The starting design was a 66-residue minibinder that lay with two helices against a thiamine-binding protein domain-containing protein from Synergistales. All structures here were computed rather than measured, and each change in binding reflects how a structure prediction model scored that variant's interface.

Target sequence, possibly one domain of the protein: MPVRPSGCRRKRVKQGRREEKIPERERGIPVCSLEKTMTCELSFLPIQAEDYSSEVKKVLSMIKNSGLEHIVGDMSTTVRGDPQTVWSLVEAIYDSMFTQCRFVLDIRVSNVCGCN

Starting binder sequence: MSSSDKEELIKAYEQAIKNYKKQLKRIRSGDIKDDEDEELALAIAQNLRKLEQHYERFLQIYFGDS

The binder's second helix made most of the contacts. Its Gln46, Asn47 and Arg49 hydrogen-bonded to target backbone, while Leu40, Ala43 and Ile44 rested on a target helix around Val56 and Leu60. From the first helix, binder Ala16, Asn19 and Tyr20 gathered around target Tyr52. Each variant was made from the baseline, meaning the best design up to that point.

Swapping leucine 9 to threonine, in the binder's first helix, left computed binding about the same, and the baseline stood. Leu9 had only grazed target Ile47 and Arg102, and the smaller, more polar threonine made no steady contact. There seemed to be little at this edge to lose.

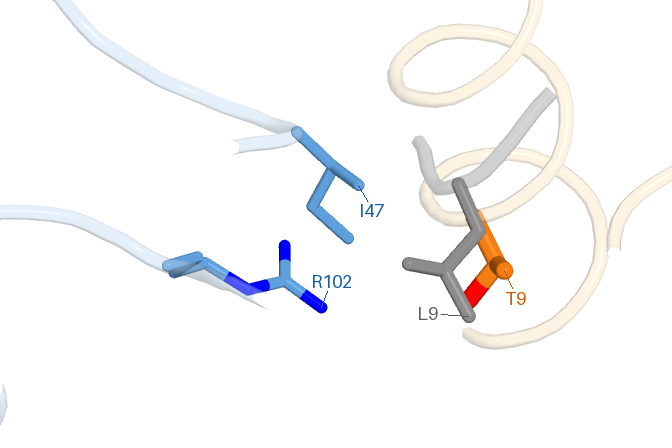
Leucine 9 to threonine near target Ile47 and Arg102, with the old side chain gray, the new one orange and target residues blue. Each close-up shows one of several predicted models, with close polar atoms joined by dashes; the text goes by what most predictions agree on, which may be fewer bonds.

A variant combining tyrosine 20 to isoleucine and asparagine 47 to phenylalanine scored below the baseline. Binder Ile20 still touched target Tyr52 but lacked the tyrosine's hydrogen bond to the Pro46 backbone. Binder Phe47 packed against target Leu45, Pro46, Tyr52 and Val56, giving up the asparagine's bond to the Phe44 backbone. The added nonpolar contact apparently did not repay two lost hydrogen bonds, though the cost could not be divided between the swaps.

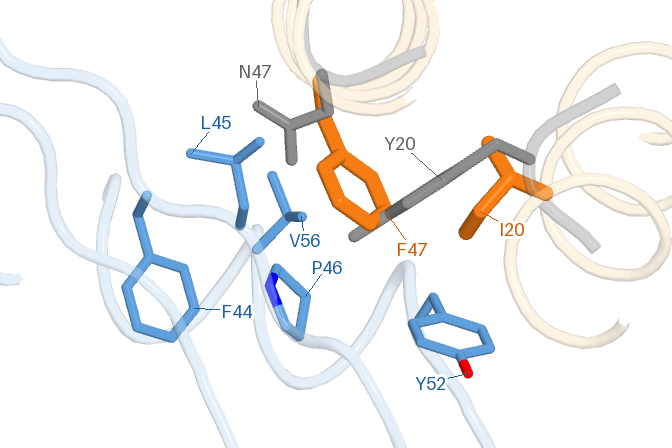
Asparagine 47 to phenylalanine and tyrosine 20 to isoleucine, with target Phe44, Leu45, Pro46, Tyr52 and Val56.

Changing asparagine 47 to glutamate alone was predicted to weaken binding greatly. The model no longer placed the binder with confidence. Asn47 had sat against target Leu45 while bonding to the Phe44 backbone. Glutamate is longer, charged and normally unable to donate a hydrogen bond, any of which could have spoiled that fit.

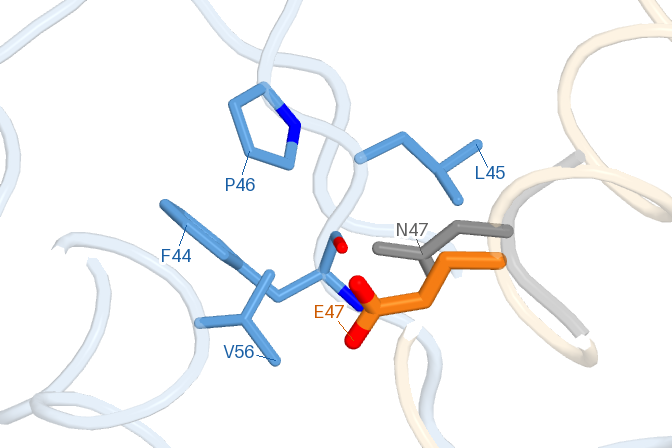
Asparagine 47 to glutamate, with target Phe44, Leu45, Pro46 and Val56.

With glutamine 15 to phenylalanine and leucine 42 to alanine, computed binding went down. In the first helix, Phe15 packed against target Tyr52, which the glutamine had only brushed. In the second, Ala42 hardly reached target Val72, where the leucine had rested. Losing that nonpolar cover may have outweighed the new aromatic contact, but neither swap was tested alone.

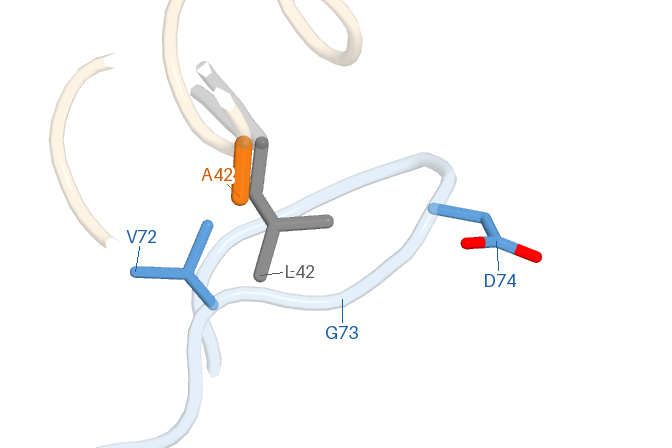
Leucine 42 to alanine beside target Val72, Gly73 and Asp74.

The pairing of tyrosine 20 to arginine with glutamate 39 to leucine was far inferior by the score. No reliable pose emerged. The swaps took away both the binder's ring against target Tyr52 and the acid that had formed a salt bridge with target Lys64. Either loss could have mattered.

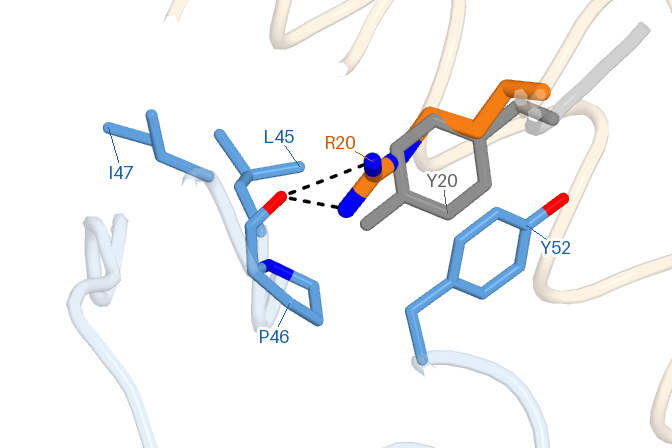
Tyrosine 20 to arginine, with target Leu45, Pro46, Ile47 and Tyr52.

Shortening glutamine 46 to asparagine sent computed binding sharply down. The binder's placement became uncertain. From the middle of the second helix, Gln46 had hydrogen-bonded to the backbone of target Gly73, Ser76 and Thr77 and to the Thr77 side chain. Asparagine carries the same amide on an arm one carbon shorter, so reach was probably essential to this network.

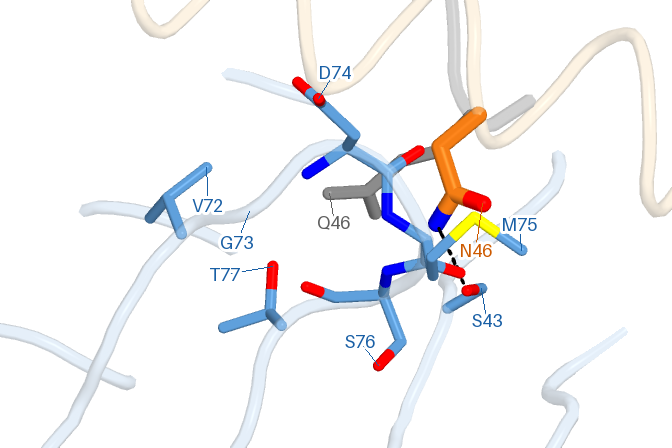
Glutamine 46 to asparagine, with target Ser43 and the stretch from Val72 to Thr77.

Glutamate 39 to isoleucine, together with leucine 40 to histidine, scored far below the baseline. The prediction gave no trustworthy arrangement of the two chains. Isoleucine could not replace the binder's salt bridge to target Lys64, and histidine put a polar ring where Leu40 had lain across target Ser53, Val56 and Lys57. Both were plausible causes.

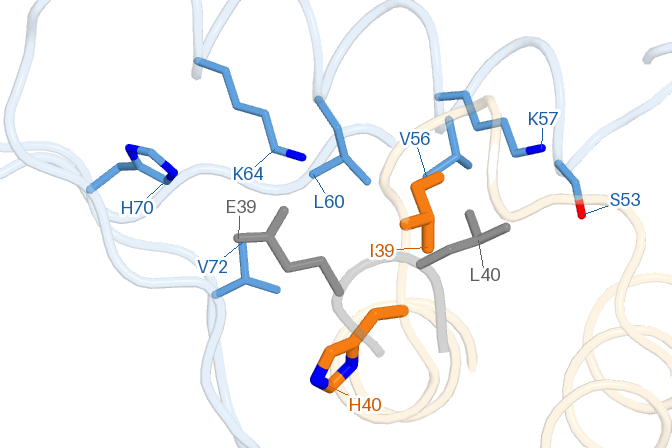
Leucine 40 to histidine and glutamate 39 to isoleucine, laid onto the earlier design's pose, near target Ser53, Val56, Lys57, Lys64 and Val72.

A variant carrying asparagine 19 to isoleucine and glutamine 46 to threonine was predicted to bind much more weakly. It had no dependable pose. Binder Asn19 had packed against target Tyr52, and its role was not isolated. Threonine, however, is too short to be likely to span Gln46's partners, in keeping with the asparagine result at that position.

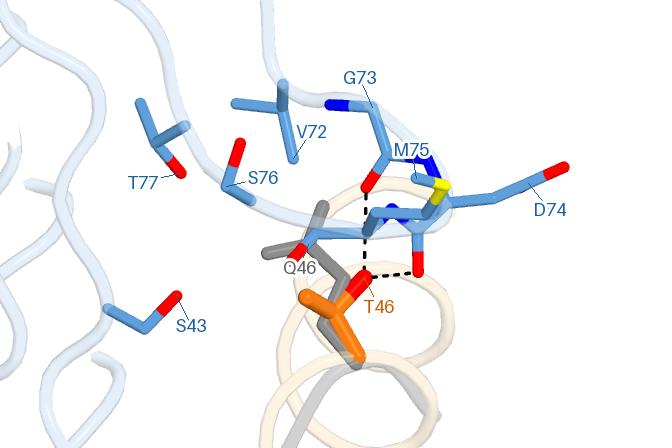
Glutamine 46 to threonine, with target Ser43 and residues Val72 through Thr77.

Computed binding fell steeply with asparagine 47 to glutamine plus histidine 54 to leucine. The model could not settle the complex. Glutamine kept the amide that had bonded to the target Phe44 backbone, but may have overshot it. Farther along the second helix, leucine could not make the hydrogen bond that His54 had formed with target Asp106 while resting on Val104.

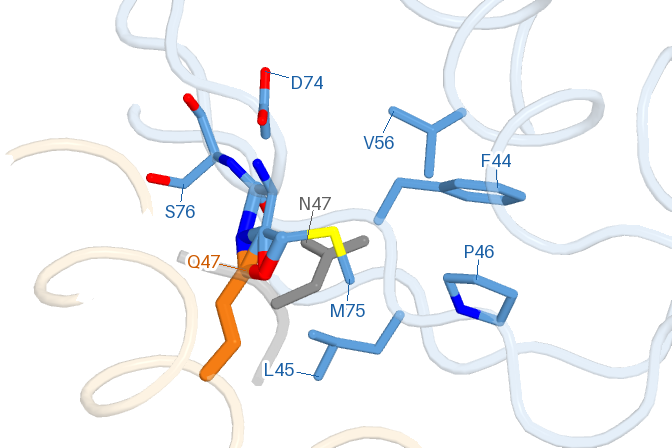
Asparagine 47 to glutamine, with target Phe44, Leu45, Pro46, Val56 and Asp74 through Ser76.

On its own, tyrosine 20 to lysine scored far below the baseline. Confidence in the pose disappeared. Binder Tyr20 had offered a flat ring to target Tyr52 and a hydroxyl to the Pro46 backbone. A flexible, charged chain was probably a poor substitute for that rigid combination.

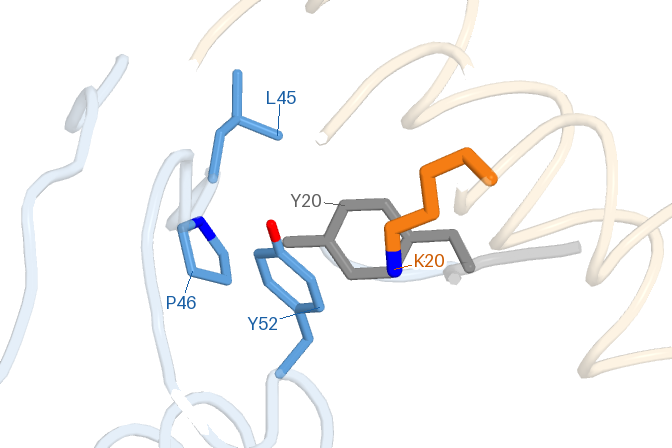
Tyrosine 20 to lysine, with target Leu45, Pro46 and Tyr52.

Swapping asparagine 19 to tyrosine and leucine 42 to isoleucine was predicted to weaken binding. Binder Tyr19 kept the contact with target Tyr52, while Ile42 touched Asp74 instead of Val72. Binder Ala43 and Ile44 also lost their packing on target Leu60 and Val56, suggesting that the second helix sat less snugly.

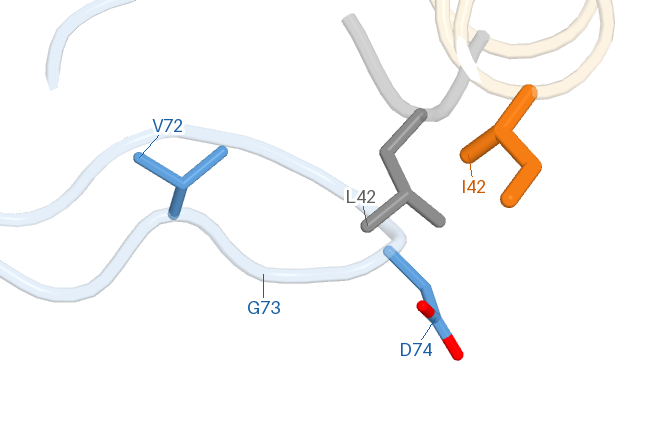
Leucine 42 to isoleucine beside target Val72, Gly73 and Asp74.

Trimming glutamate 39 to aspartate raised computed binding, and this variant became the baseline. Binder Asp39 kept the salt bridge to target Lys64 and the contact with Val72, and now packed against the lysine as well. The shorter acid may have held the same charge pair more compactly.

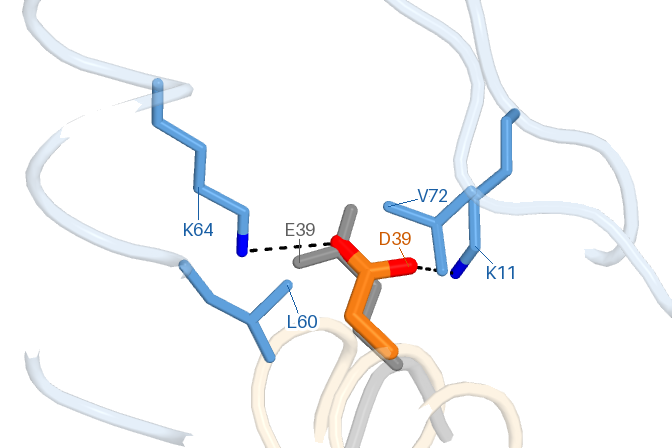
Glutamate 39 to aspartate, with the old binder laid onto the new pose, near target Lys11, Leu60, Lys64 and Val72.

Asparagine 47 to histidine was far inferior to this baseline by the score. The binder had no well-defined position. Histidine can form hydrogen bonds, but its ring presumably could not reproduce the small amide's geometry at the target Phe44 backbone, beside Leu45.

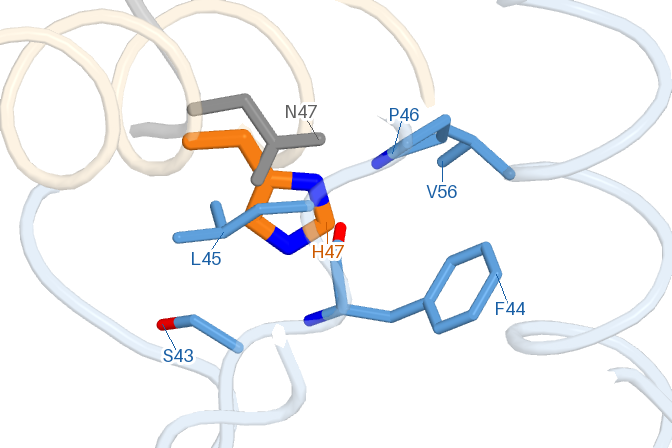
Asparagine 47 to histidine, with target Ser43 through Pro46 and Val56.

A variant with glutamine 15 to asparagine and glutamate 38 to arginine scored above the baseline and replaced it. Binder residue 15 only skimmed target Tyr52 before and after, and residue 38, in the second helix, had no steady target contact in either form. Elsewhere, binder Lys50 gained a salt bridge to target Glu41, while Asp39 lost its bridge to Lys64. These contacts did not clearly explain the gain.

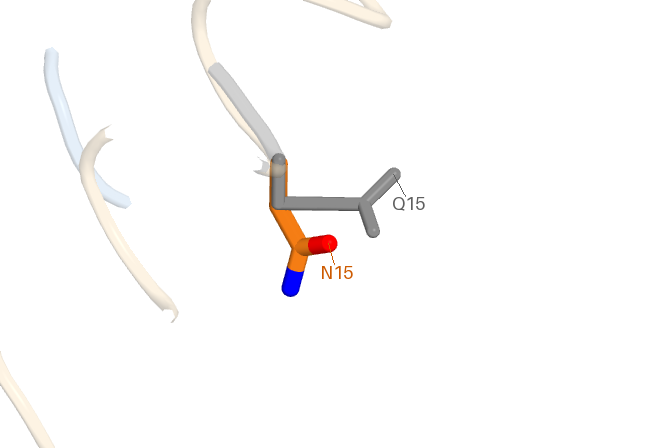
Glutamine 15 to asparagine, with no target residue close enough to be drawn.

Combining asparagine 47 to tyrosine with lysine 50 to leucine drove computed binding far down. No convincing pose remained. Tyrosine put a bulky ring in place of the binder's small amide, and leucine could supply neither Lys50's salt bridge to target Glu41 nor its hydrogen bond to Ser43. The pair likely stripped too much polar pairing from the target's strands.

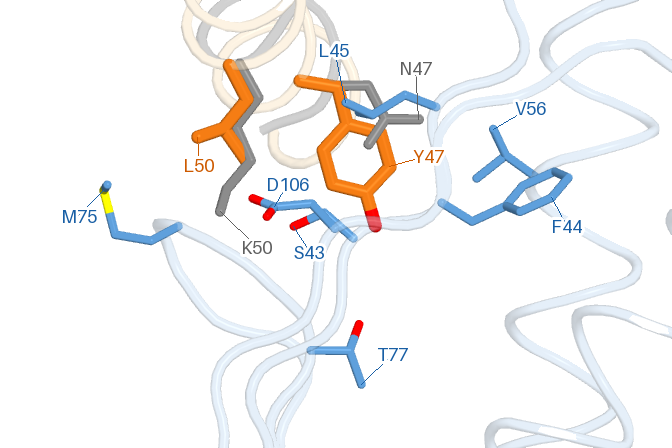
Asparagine 47 to tyrosine and lysine 50 to leucine, with target Ser43, Phe44, Leu45, Met75 and Asp106.

Changing glutamate 8 to arginine, early in the first helix, was predicted to weaken binding. In the baseline, binder Glu8 had formed a salt bridge with target Arg102, whereas Arg8 made no steady contact, as might be expected of like charges. The bridge from binder Lys50 to target Glu41 was also lost.

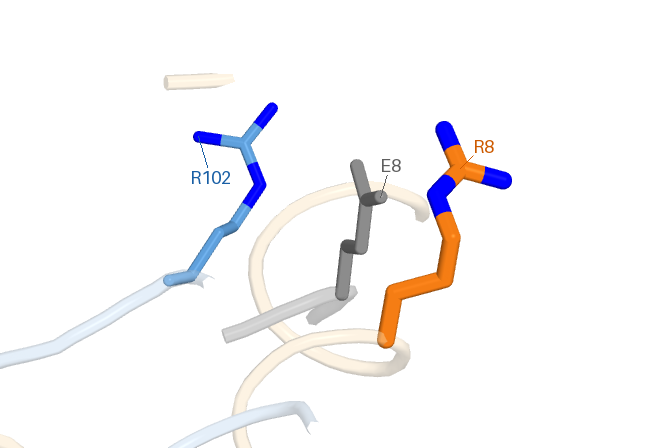
Glutamate 8 to arginine near target Arg102.

Aspartate 35 to glutamate scored about level with the baseline and was not kept. Neither acid, in the binder's second helix, held a steady contact with the target. Binder Tyr20 picked up packing against target Pro46, with no evident benefit.

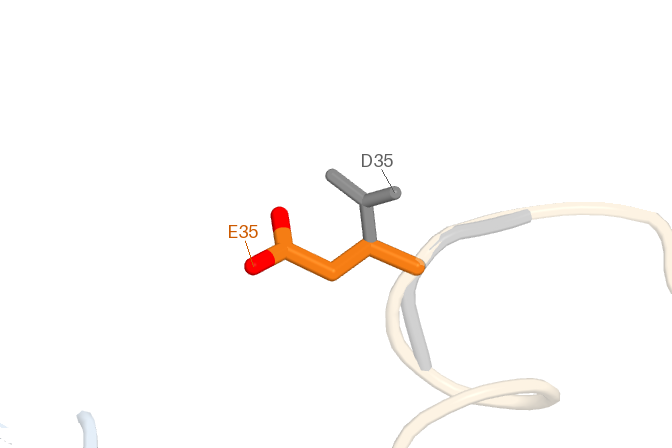
Aspartate 35 to glutamate, with no target residue near enough to be drawn.

Leucine 51 to glycine was superior by the score and became the baseline. Binder Leu51 had packed against target Leu45, which glycine scarcely touched. Meanwhile binder Leu42 reached target Asp74, Gln46 bonded to Ser43, and Lys50 switched its salt bridge from Glu41 to Asp106, though binder Gln23 and Ile44 each lost a contact. Glycine usually destabilizes a helix, but removing bulk here may have let the helix settle differently against the target's strands.

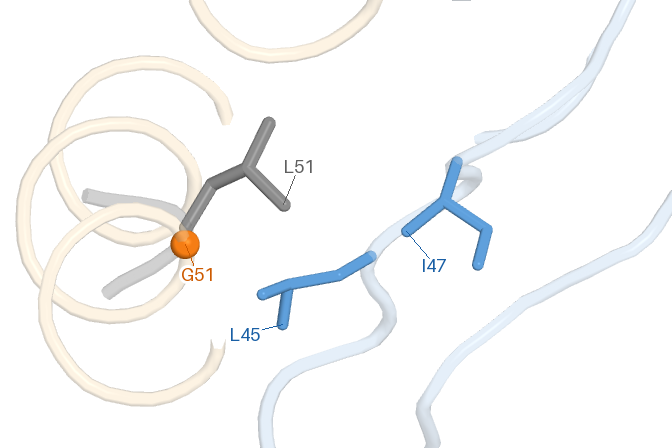
Leucine 51 to glycine, with target Leu45 and Ile47.

Isoleucine 10 to alanine, made with isoleucine 44 to leucine, was predicted to strengthen binding, and both swaps were kept. Binder residue 10 had no steady target contact in either form, and residue 44 only brushed target Ser53 in both. Binder Gln23 regained its hydrogen bond to Ser53, while Glu36 lost a bridge to target Lys64 and Gln46 lost its bond to Ser43. The contacts left the gain unexplained, although both new residues generally suit helices better than isoleucine does.

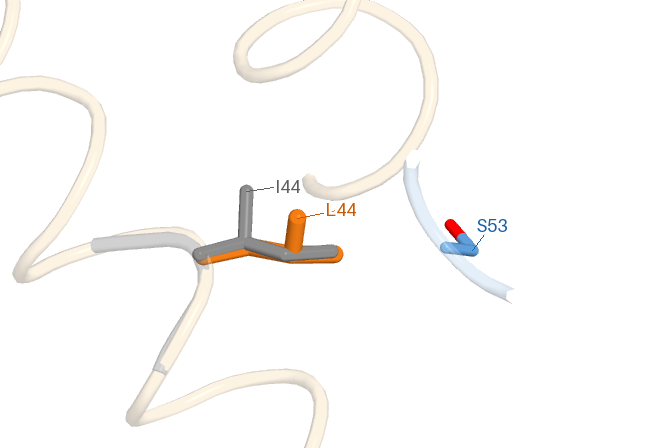
Isoleucine 44 to leucine near target Ser53.

That variant was the best overall, scoring far above the starting design with a confidently predicted interface. It carried isoleucine 10 to alanine, glutamine 15 to asparagine, glutamate 38 to arginine, glutamate 39 to aspartate, isoleucine 44 to leucine and leucine 51 to glycine.

Final binder sequence: MSSSDKEELAKAYENAIKNYKKQLKRIRSGDIKDDEDRDLALALAQNLRKGEQHYERFLQIYFGDS

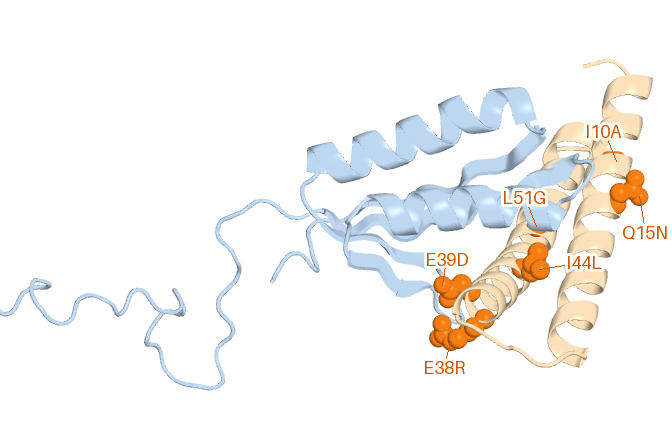
The whole final complex, with the target pale blue, the binder pale orange and the side chains that differ from the start as orange spheres.

The predictions favored a binder that met this target's exposed backbone with polar groups of just the right reach. That meant glutamine at binder position 46 for the target's Gly73 to Thr77 stretch, asparagine at 47 for the Phe44 backbone, and tyrosine at 20 for the Pro46 backbone. Every variant that altered one of these three scored lower, usually by a wide margin.

Around that core, the predictions favored a short acid at binder position 39 facing target Lys64, whose salt bridge was present again in the final model. The best design also kept leucines at 40 and 42 against target Val56 and Val72, and Lys50 and His54 bonded to target Ser43 and Asp106, although those four positions were varied only in paired swaps. Glycine scored above leucine at 51, and the other gains came from swaps with little or no direct contact. By these predictions, the things to avoid were a shorter side chain at 46, a larger one at 47, a positive charge at 8 or 20, and trading the interface's hydrogen bonds and salt bridges for nonpolar bulk.